Biochemist: The target is a transcriptional regulator from Herbaspirillum: MTLIDYLNSVPMDRRAALAAYCETSFDYLRQIGYGNRPCSPLIAVCLERASQGLITRKDLFPNDWARLWPELDDKQD

The starting nanobody, numbered sequentially along its chain, is: QVQLQESGGGLVQAGGSLRLSCAASGSSIRNDVVGWYRQAPGKQREFVAISLLGKTGYAGSVKGRFTISRDNAKNTVYLQMNSLEPEDTAVYYCNVETRLVNYWGQGTQVTVSA

Computed backbone of the complex, before any changes:
Amino acid sequence: MTLIDYLNSVPMDRRAALAAYCETSFDYLRQIGYGNRPCSPLIAVCLERASQGLITRKDLFPNDWARLWPELDDKQD
Amino acid sequence: QVQLQESGGGLVQAGGSLRLSCAASGSSIRNDVVGWYRQAPGKQREFVAISLLGKTGYAGSVKGRFTISRDNAKNTVYLQMNSLEPEDTAVYYCNVETRLVNYWGQGTQVTVSA
Repeated sequence: MTLIDYLNSVPMDRRAALAAYCETSFDYLRQIGYGNRPCSPLIAVCLERASQGLITRKDLFPNDWARLWPELDDKQD
Repeated sequence: QVQLQESGGGLVQAGGSLRLSCAASGSSIRNDVVGWYRQAPGKQREFVAISLLGKTGYAGSVKGRFTISRDNAKNTVYLQMNSLEPEDTAVYYCNVETRLVNYWGQGTQVTVSA
């Protein structure tokens, strides 16, 4: 699922809640999804938590997540 | 299943305070997204406050006046509302979002008189 697909799925009355939790605006989240603005690690953590894993830190940092969050690198079972 | 019961609403004069409670039963909500929303007559329901894993967020219109909190031992969510204004008049709803379902309370009326 892309960030844009997730954001479009958020009910209108929940969009302000998501933005407030991420300490940003909903429009800024859309700009990240379109590739017009960089995602910060803070926003990535907040999006993962608020989406309950529908969008992950790995999704948002595909090249860097293992360096940023080594605890996510599950090479066992 | 989670069932939510709000309480603590009422009539208060402008400048006053109220504390809303939302008691959850059925299962623990400690790891769930919890929030407060409100709906004034003739308006759409709007976001007030959110809490998840020790981090909170607020609508701009209530920031600095309202505080969301939890007591996980009592499985209860609170909204402390200070410096109330007539425009805060609404039915206030508690919300819990689990991975499976969104749960809503039936609401508690808050009326702020001038």

Structural biologist: All structures and binding effects here are computed, and would need experiments to confirm them.

Biochemist: What happens with I50E in CDR2 and N95D in CDR3 together?

Structural biologist: Predicted affinity is far lower, with no reliable placement of the nanobody. Originally, its Ile50 rests against target Ala17 and Tyr21, and its Asn95 hydrogen-bonds to target Arg14. Burying a charge in that nonpolar patch may be costly, but the swaps aren't separated.

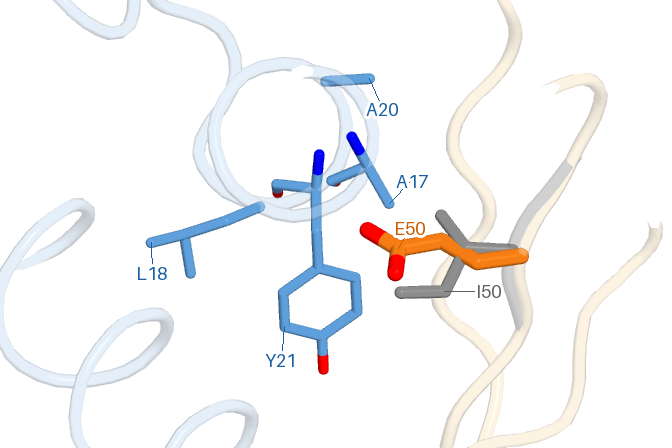
I50E overlaid on the earlier pose near Ala17, Leu18, Ala20 and Tyr21, with the old side chain gray, the new orange and the target blue. Each close-up shows one of several predicted models, with close polar atoms joined by dashes; the description keeps to bonds found in a majority of the models.

Biochemist: And E97D in CDR3?

Structural biologist: Predicted affinity is essentially unchanged, so Glu97 stays. It forms a salt bridge with target Arg14 and a backbone hydrogen bond to target Gln52, whereas the shorter aspartate only grazes both. The bridge from framework Arg45 to target Asp13 also disappears. The contacts don't explain why this costs so little.

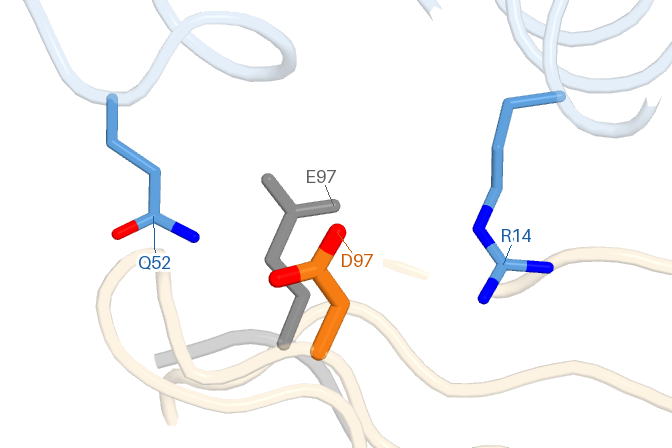
E97D beside target Arg14 and Gln52.

Biochemist: What about L52T with K55Y, both in CDR2?

Structural biologist: That is a large predicted loss, leaving no dependable pose. In the baseline, Leu52 lies against target Tyr21 and Arg49, and Lys55 pairs with target Glu23. Losing either the hydrophobic contact or the charge pair could be responsible.

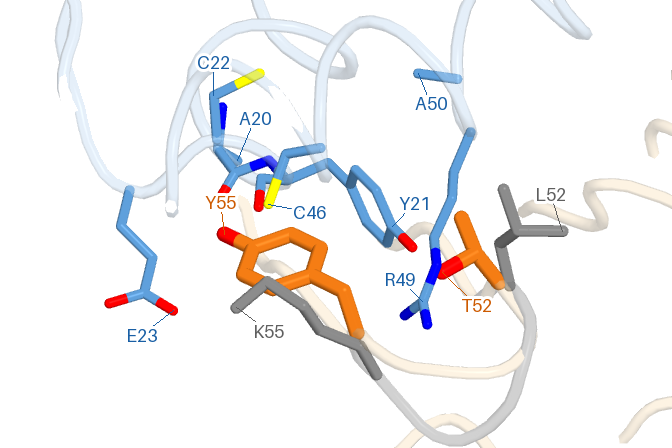
L52T and K55Y overlaid on the earlier pose near target Tyr21, Glu23, Cys46 and Arg49.

Biochemist: How does L53D in CDR2 fare?

Structural biologist: It is expected to enhance affinity and becomes the baseline. Leu53 simply leans on target Arg49. Aspartate keeps that contact and adds a salt bridge, so charge pairing probably explains the gain.

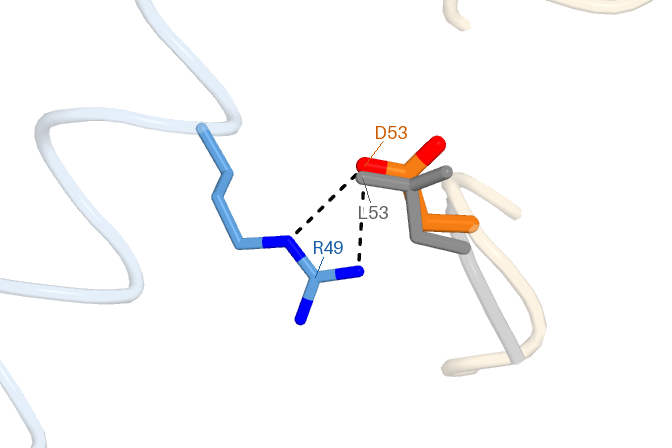
L53D beside target Arg49.

Biochemist: What do K55F and E97S do together?

Structural biologist: They are computed to be strongly unfavorable, and the binding mode becomes uncertain. The variant gives up salt bridges to target Glu23 and Arg14, plus Lys55's hydrogen bond to the target Tyr21 backbone. Phenylalanine can replace neither of lysine's polar interactions, though Ser97 may share the blame.

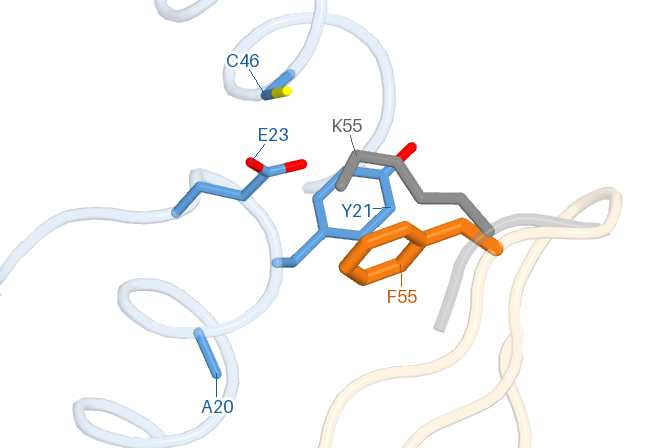
K55F near target Ala20, Tyr21, Glu23 and Cys46.

Biochemist: And V33M in CDR1?

Structural biologist: The predicted effect is neutral, so Val33 stays. Valine skims target Arg14, Ala50 and Gln52, while the longer methionine settles against Tyr21 and Ala50. Binder Asn31 also gains a backbone hydrogen bond to target Arg49. Added contact evidently needn't improve a design.

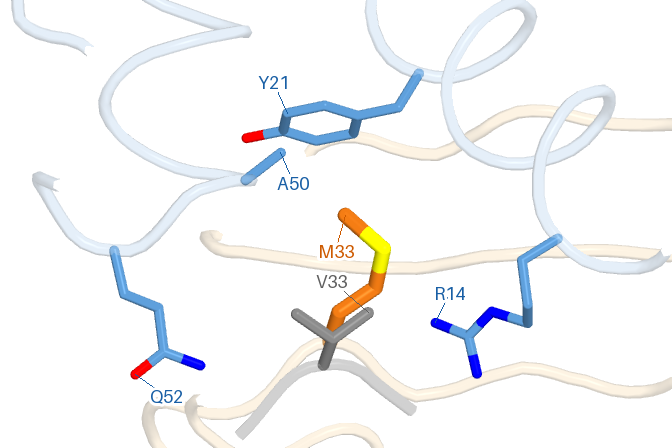
V33M among target Arg14, Tyr21, Ala50 and Gln52.

Biochemist: What does E97K do?

Structural biologist: It is expected to reduce affinity sharply, and no credible pose emerges. Lysine puts a positive charge where glutamate pairs with target Arg14. Since aspartate is tolerated without that bridge, repulsion is a likelier cause than the missing bridge alone.

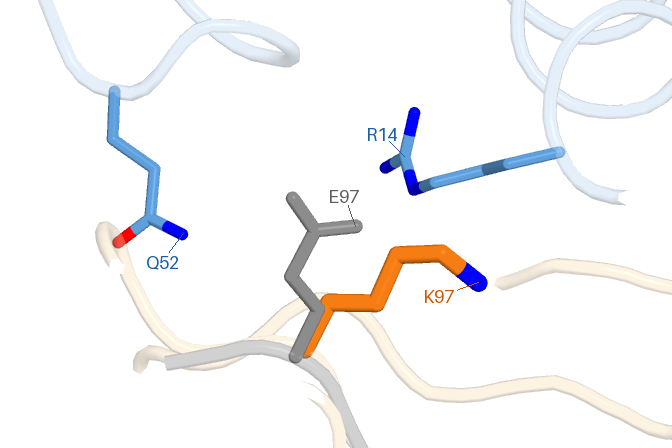
E97K overlaid on the earlier pose beside target Arg14 and Gln52.

Biochemist: How about L52N?

Structural biologist: Predicted affinity is much lower, with the complex poorly defined. Asparagine is close to leucine in size but polar, which suggests that the ring of target Tyr21 and the aliphatic stem of Arg49 prefer a hydrophobic partner.

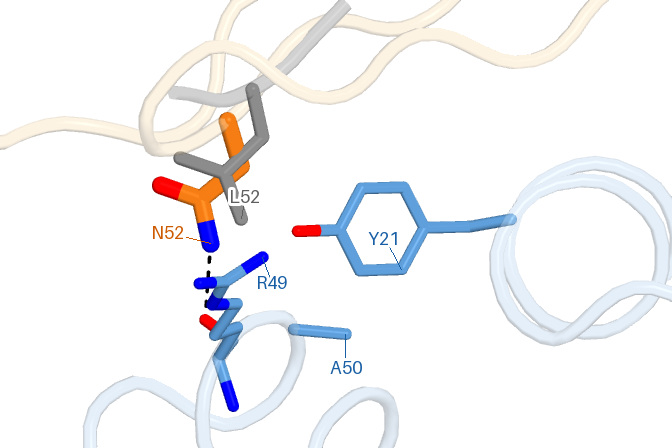
L52N near target Tyr21, Arg49 and Ala50.

Biochemist: And R99G in CDR3?

Structural biologist: Predicted affinity holds about steady, and Arg99 is retained. Arginine lies along target Gln52 and hydrogen-bonds to its backbone. Glycine bonds to Gln52 through its own backbone, while binder Thr98 loses such a bond. The arginine side chain seems dispensable.

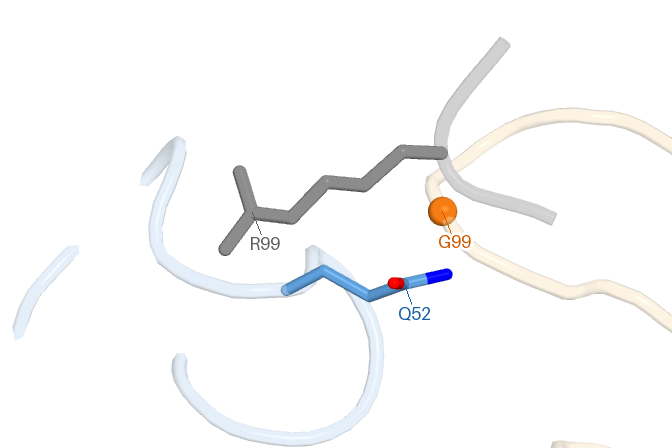
R99G beside target Gln52.

Biochemist: What comes of L52F with Y58N, also in CDR2?

Structural biologist: The pair is computed to be unfavorable. Phe52 contacts target Tyr21 and bonds to it through the backbone, but loses leucine's contact with Arg49. Thr98's bond to target Gln52 goes too, while residue 58 only brushes target Ala20 either way. The ring may fit poorly, though its effect isn't isolated.

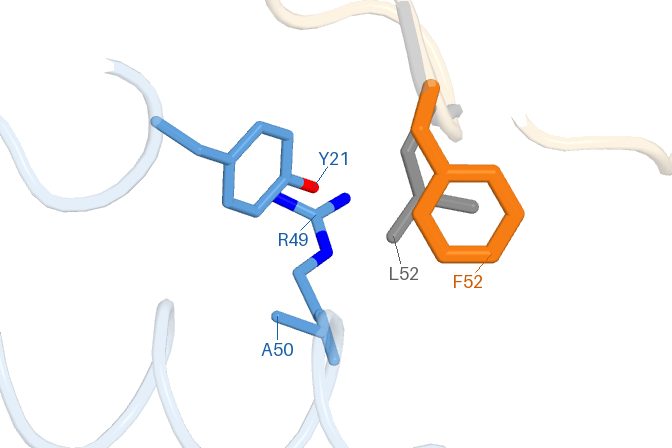
L52F near target Tyr21, Arg49 and Ala50.

Biochemist: And L52F with D53R?

Structural biologist: Here the predicted loss is large, with no convincing docking. Besides displacing Leu52, the variant replaces Asp53's salt bridge with a positive charge near target Arg49, where repulsion is plausible.

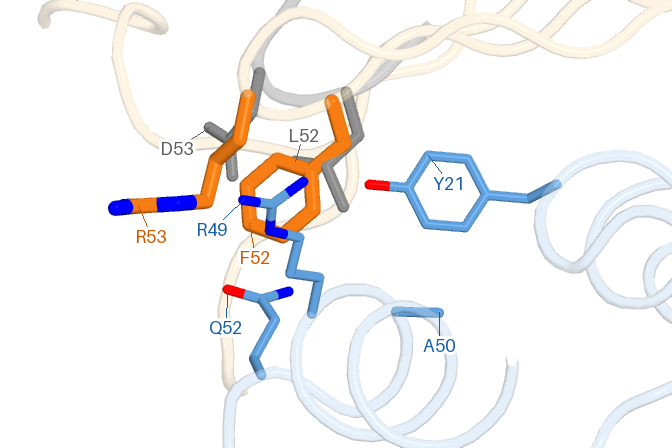
L52F and D53R near target Tyr21, Arg49, Ala50 and Gln52.

Biochemist: What about L52V with D53T?

Structural biologist: Predicted affinity is lower. Valine preserves leucine's contacts with target Tyr21 and Arg49, but threonine hardly reaches Arg49 and forms no salt bridge. That lost bridge is the clearest suspect, although the smaller valine may contribute.

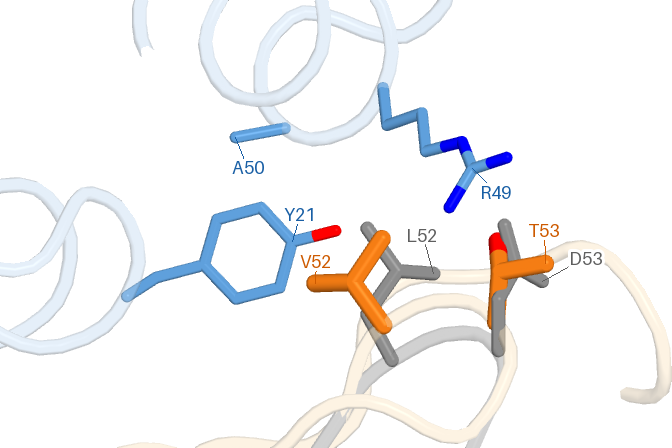
L52V and D53T near target Tyr21, Arg49 and Ala50.

Biochemist: How do L52P and G57R in CDR2 fare?

Structural biologist: They are expected to reduce affinity greatly, and the pose is unresolved. Proline could distort the loop that holds Leu52 against target Tyr21 and Arg49. Arginine could crowd the spot where Gly57 just meets target Ala20.

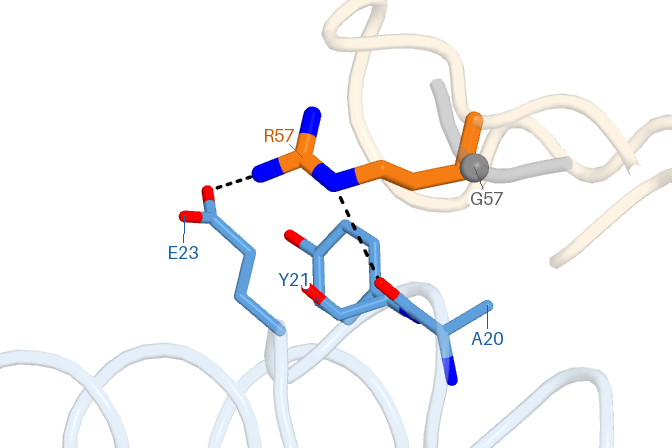
G57R near target Ala20, Tyr21 and Glu23.

Biochemist: And S28D in CDR1 with N102Q in CDR3?

Structural biologist: That is a predicted gain, and both swaps enter the baseline. Residue 28 has no stable target contact before or after. Asn102 has none in the preceding baseline, while Gln102 lightly touches target Pro11 and Arg14. Binder Leu100 now meets target Leu54, and a backbone bond to target Gln52 shifts from Thr98 to Arg99. These small changes don't clearly explain the gain.

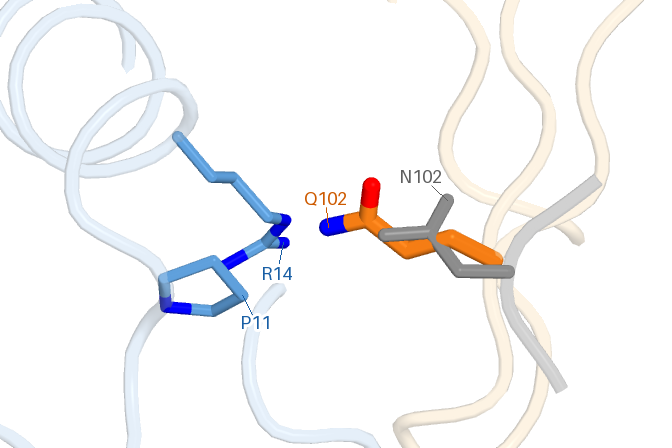
N102Q near target Pro11 and Arg14.

Biochemist: What happens with L52S and Q102L?

Structural biologist: Predicted affinity is far lower. Ser52 keeps the contact and backbone hydrogen bond with target Tyr21 but loses Arg49. Leu102 sits against target Pro11 and no longer grazes Arg14. A small polar residue at 52 probably hurts, echoing asparagine, though Leu102 may matter too.

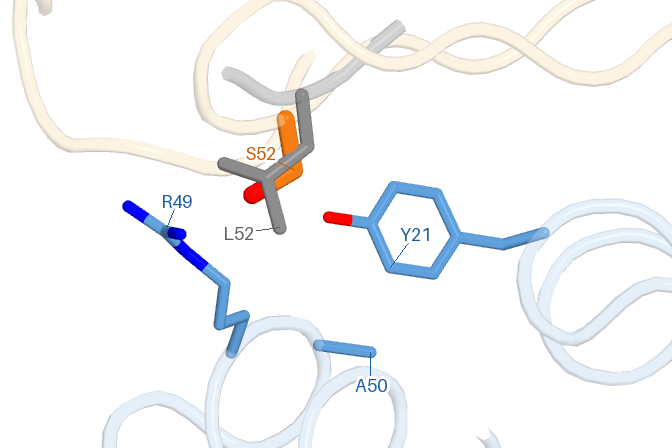
L52S near target Tyr21, Arg49 and Ala50.

Biochemist: And L52I with Q102N?

Structural biologist: This is computed to be favorable and becomes the baseline. Ile52 keeps leucine's interactions with target Tyr21 and Arg49 and adds Ala50, while the restored Asn102 makes no lasting contact. Binder Val33 and Tyr37 gain contacts with target Gln52 and Asp13, respectively. The backbone bond to Gln52 returns from Arg99 to Thr98, and Leu100 leaves target Leu54. Isoleucine's branching may fit better, but neither swap can take sole credit.

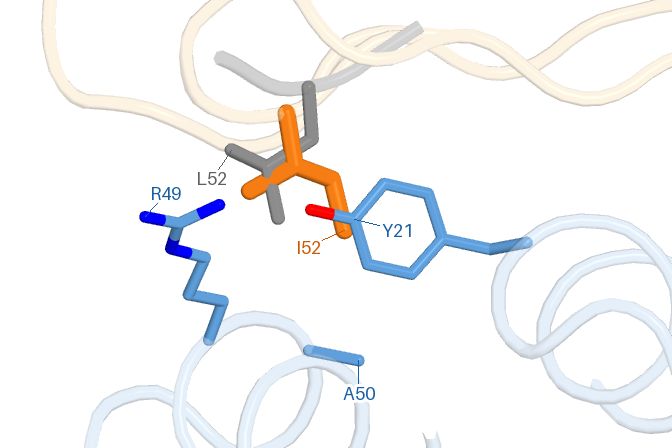
L52I near target Tyr21, Arg49 and Ala50.

Biochemist: What about I50V with I52R?

Structural biologist: It is a large predicted loss, with no trustworthy pose. Valine shortens the side chain touching target Ala17. Arginine brings bulk and charge to Ile52's site beside target Arg49, which seems the more disruptive change.

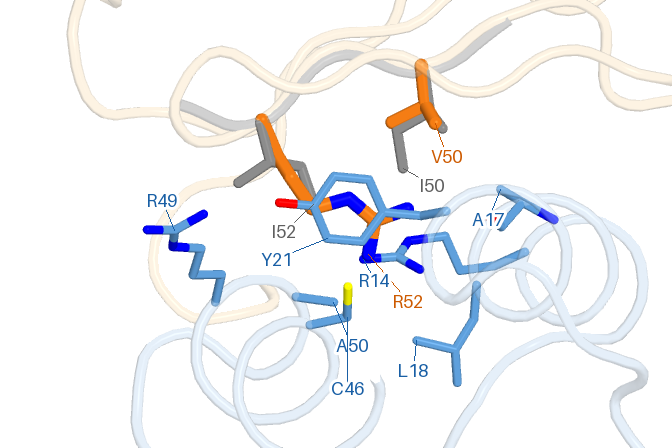
I50V and I52R overlaid on the earlier pose near target Ala17, Tyr21, Arg49 and Ala50.

Biochemist: Which design comes out best overall?

Structural biologist: The one carrying S28D, L52I and L53D. Its predicted affinity is far higher than the starting design's, although the modelled interface is only moderately certain. Its sequence is: QVQLQESGGGLVQAGGSLRLSCAASGSDIRNDVVGWYRQAPGKQREFVAISIDGKTGYAGSVKGRFTISRDNAKNTVYLQMNSLEPEDTAVYYCNVETRLVNYWGQGTQVTVSA

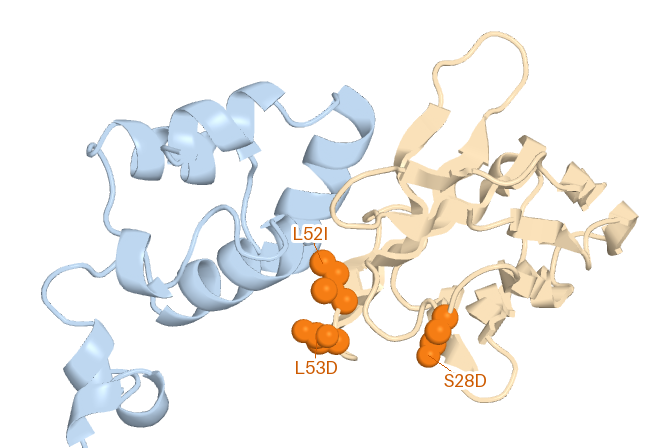
The final complex, with the target pale blue, the nanobody pale orange and side chains that differ from the start as orange spheres.

Biochemist: So what does this target want from a binder?

Structural biologist: The predictions favor a hydrophobic core flanked by complementary charges. Binder Phe47 and Ile50 cover the alanine-rich patch around target Ala17. Position 52 suits an aliphatic side chain, isoleucine in the best design, against target Tyr21, Arg49 and Ala50. Around that core, binder Asp53 pairs with target Arg49, Lys55 with Glu23, Glu97 with Arg14 and Arg45 with Asp13, while CDR3 hydrogen-bonds to target Gln52.

The predictions disfavor polar residues at 52 and positive charge facing the target's arginines, most clearly at 97. Charge at 50, aromatics at 55 and arginine at 57 also look risky, though each appears only alongside another swap. Positions 33 and 99 seem more forgiving.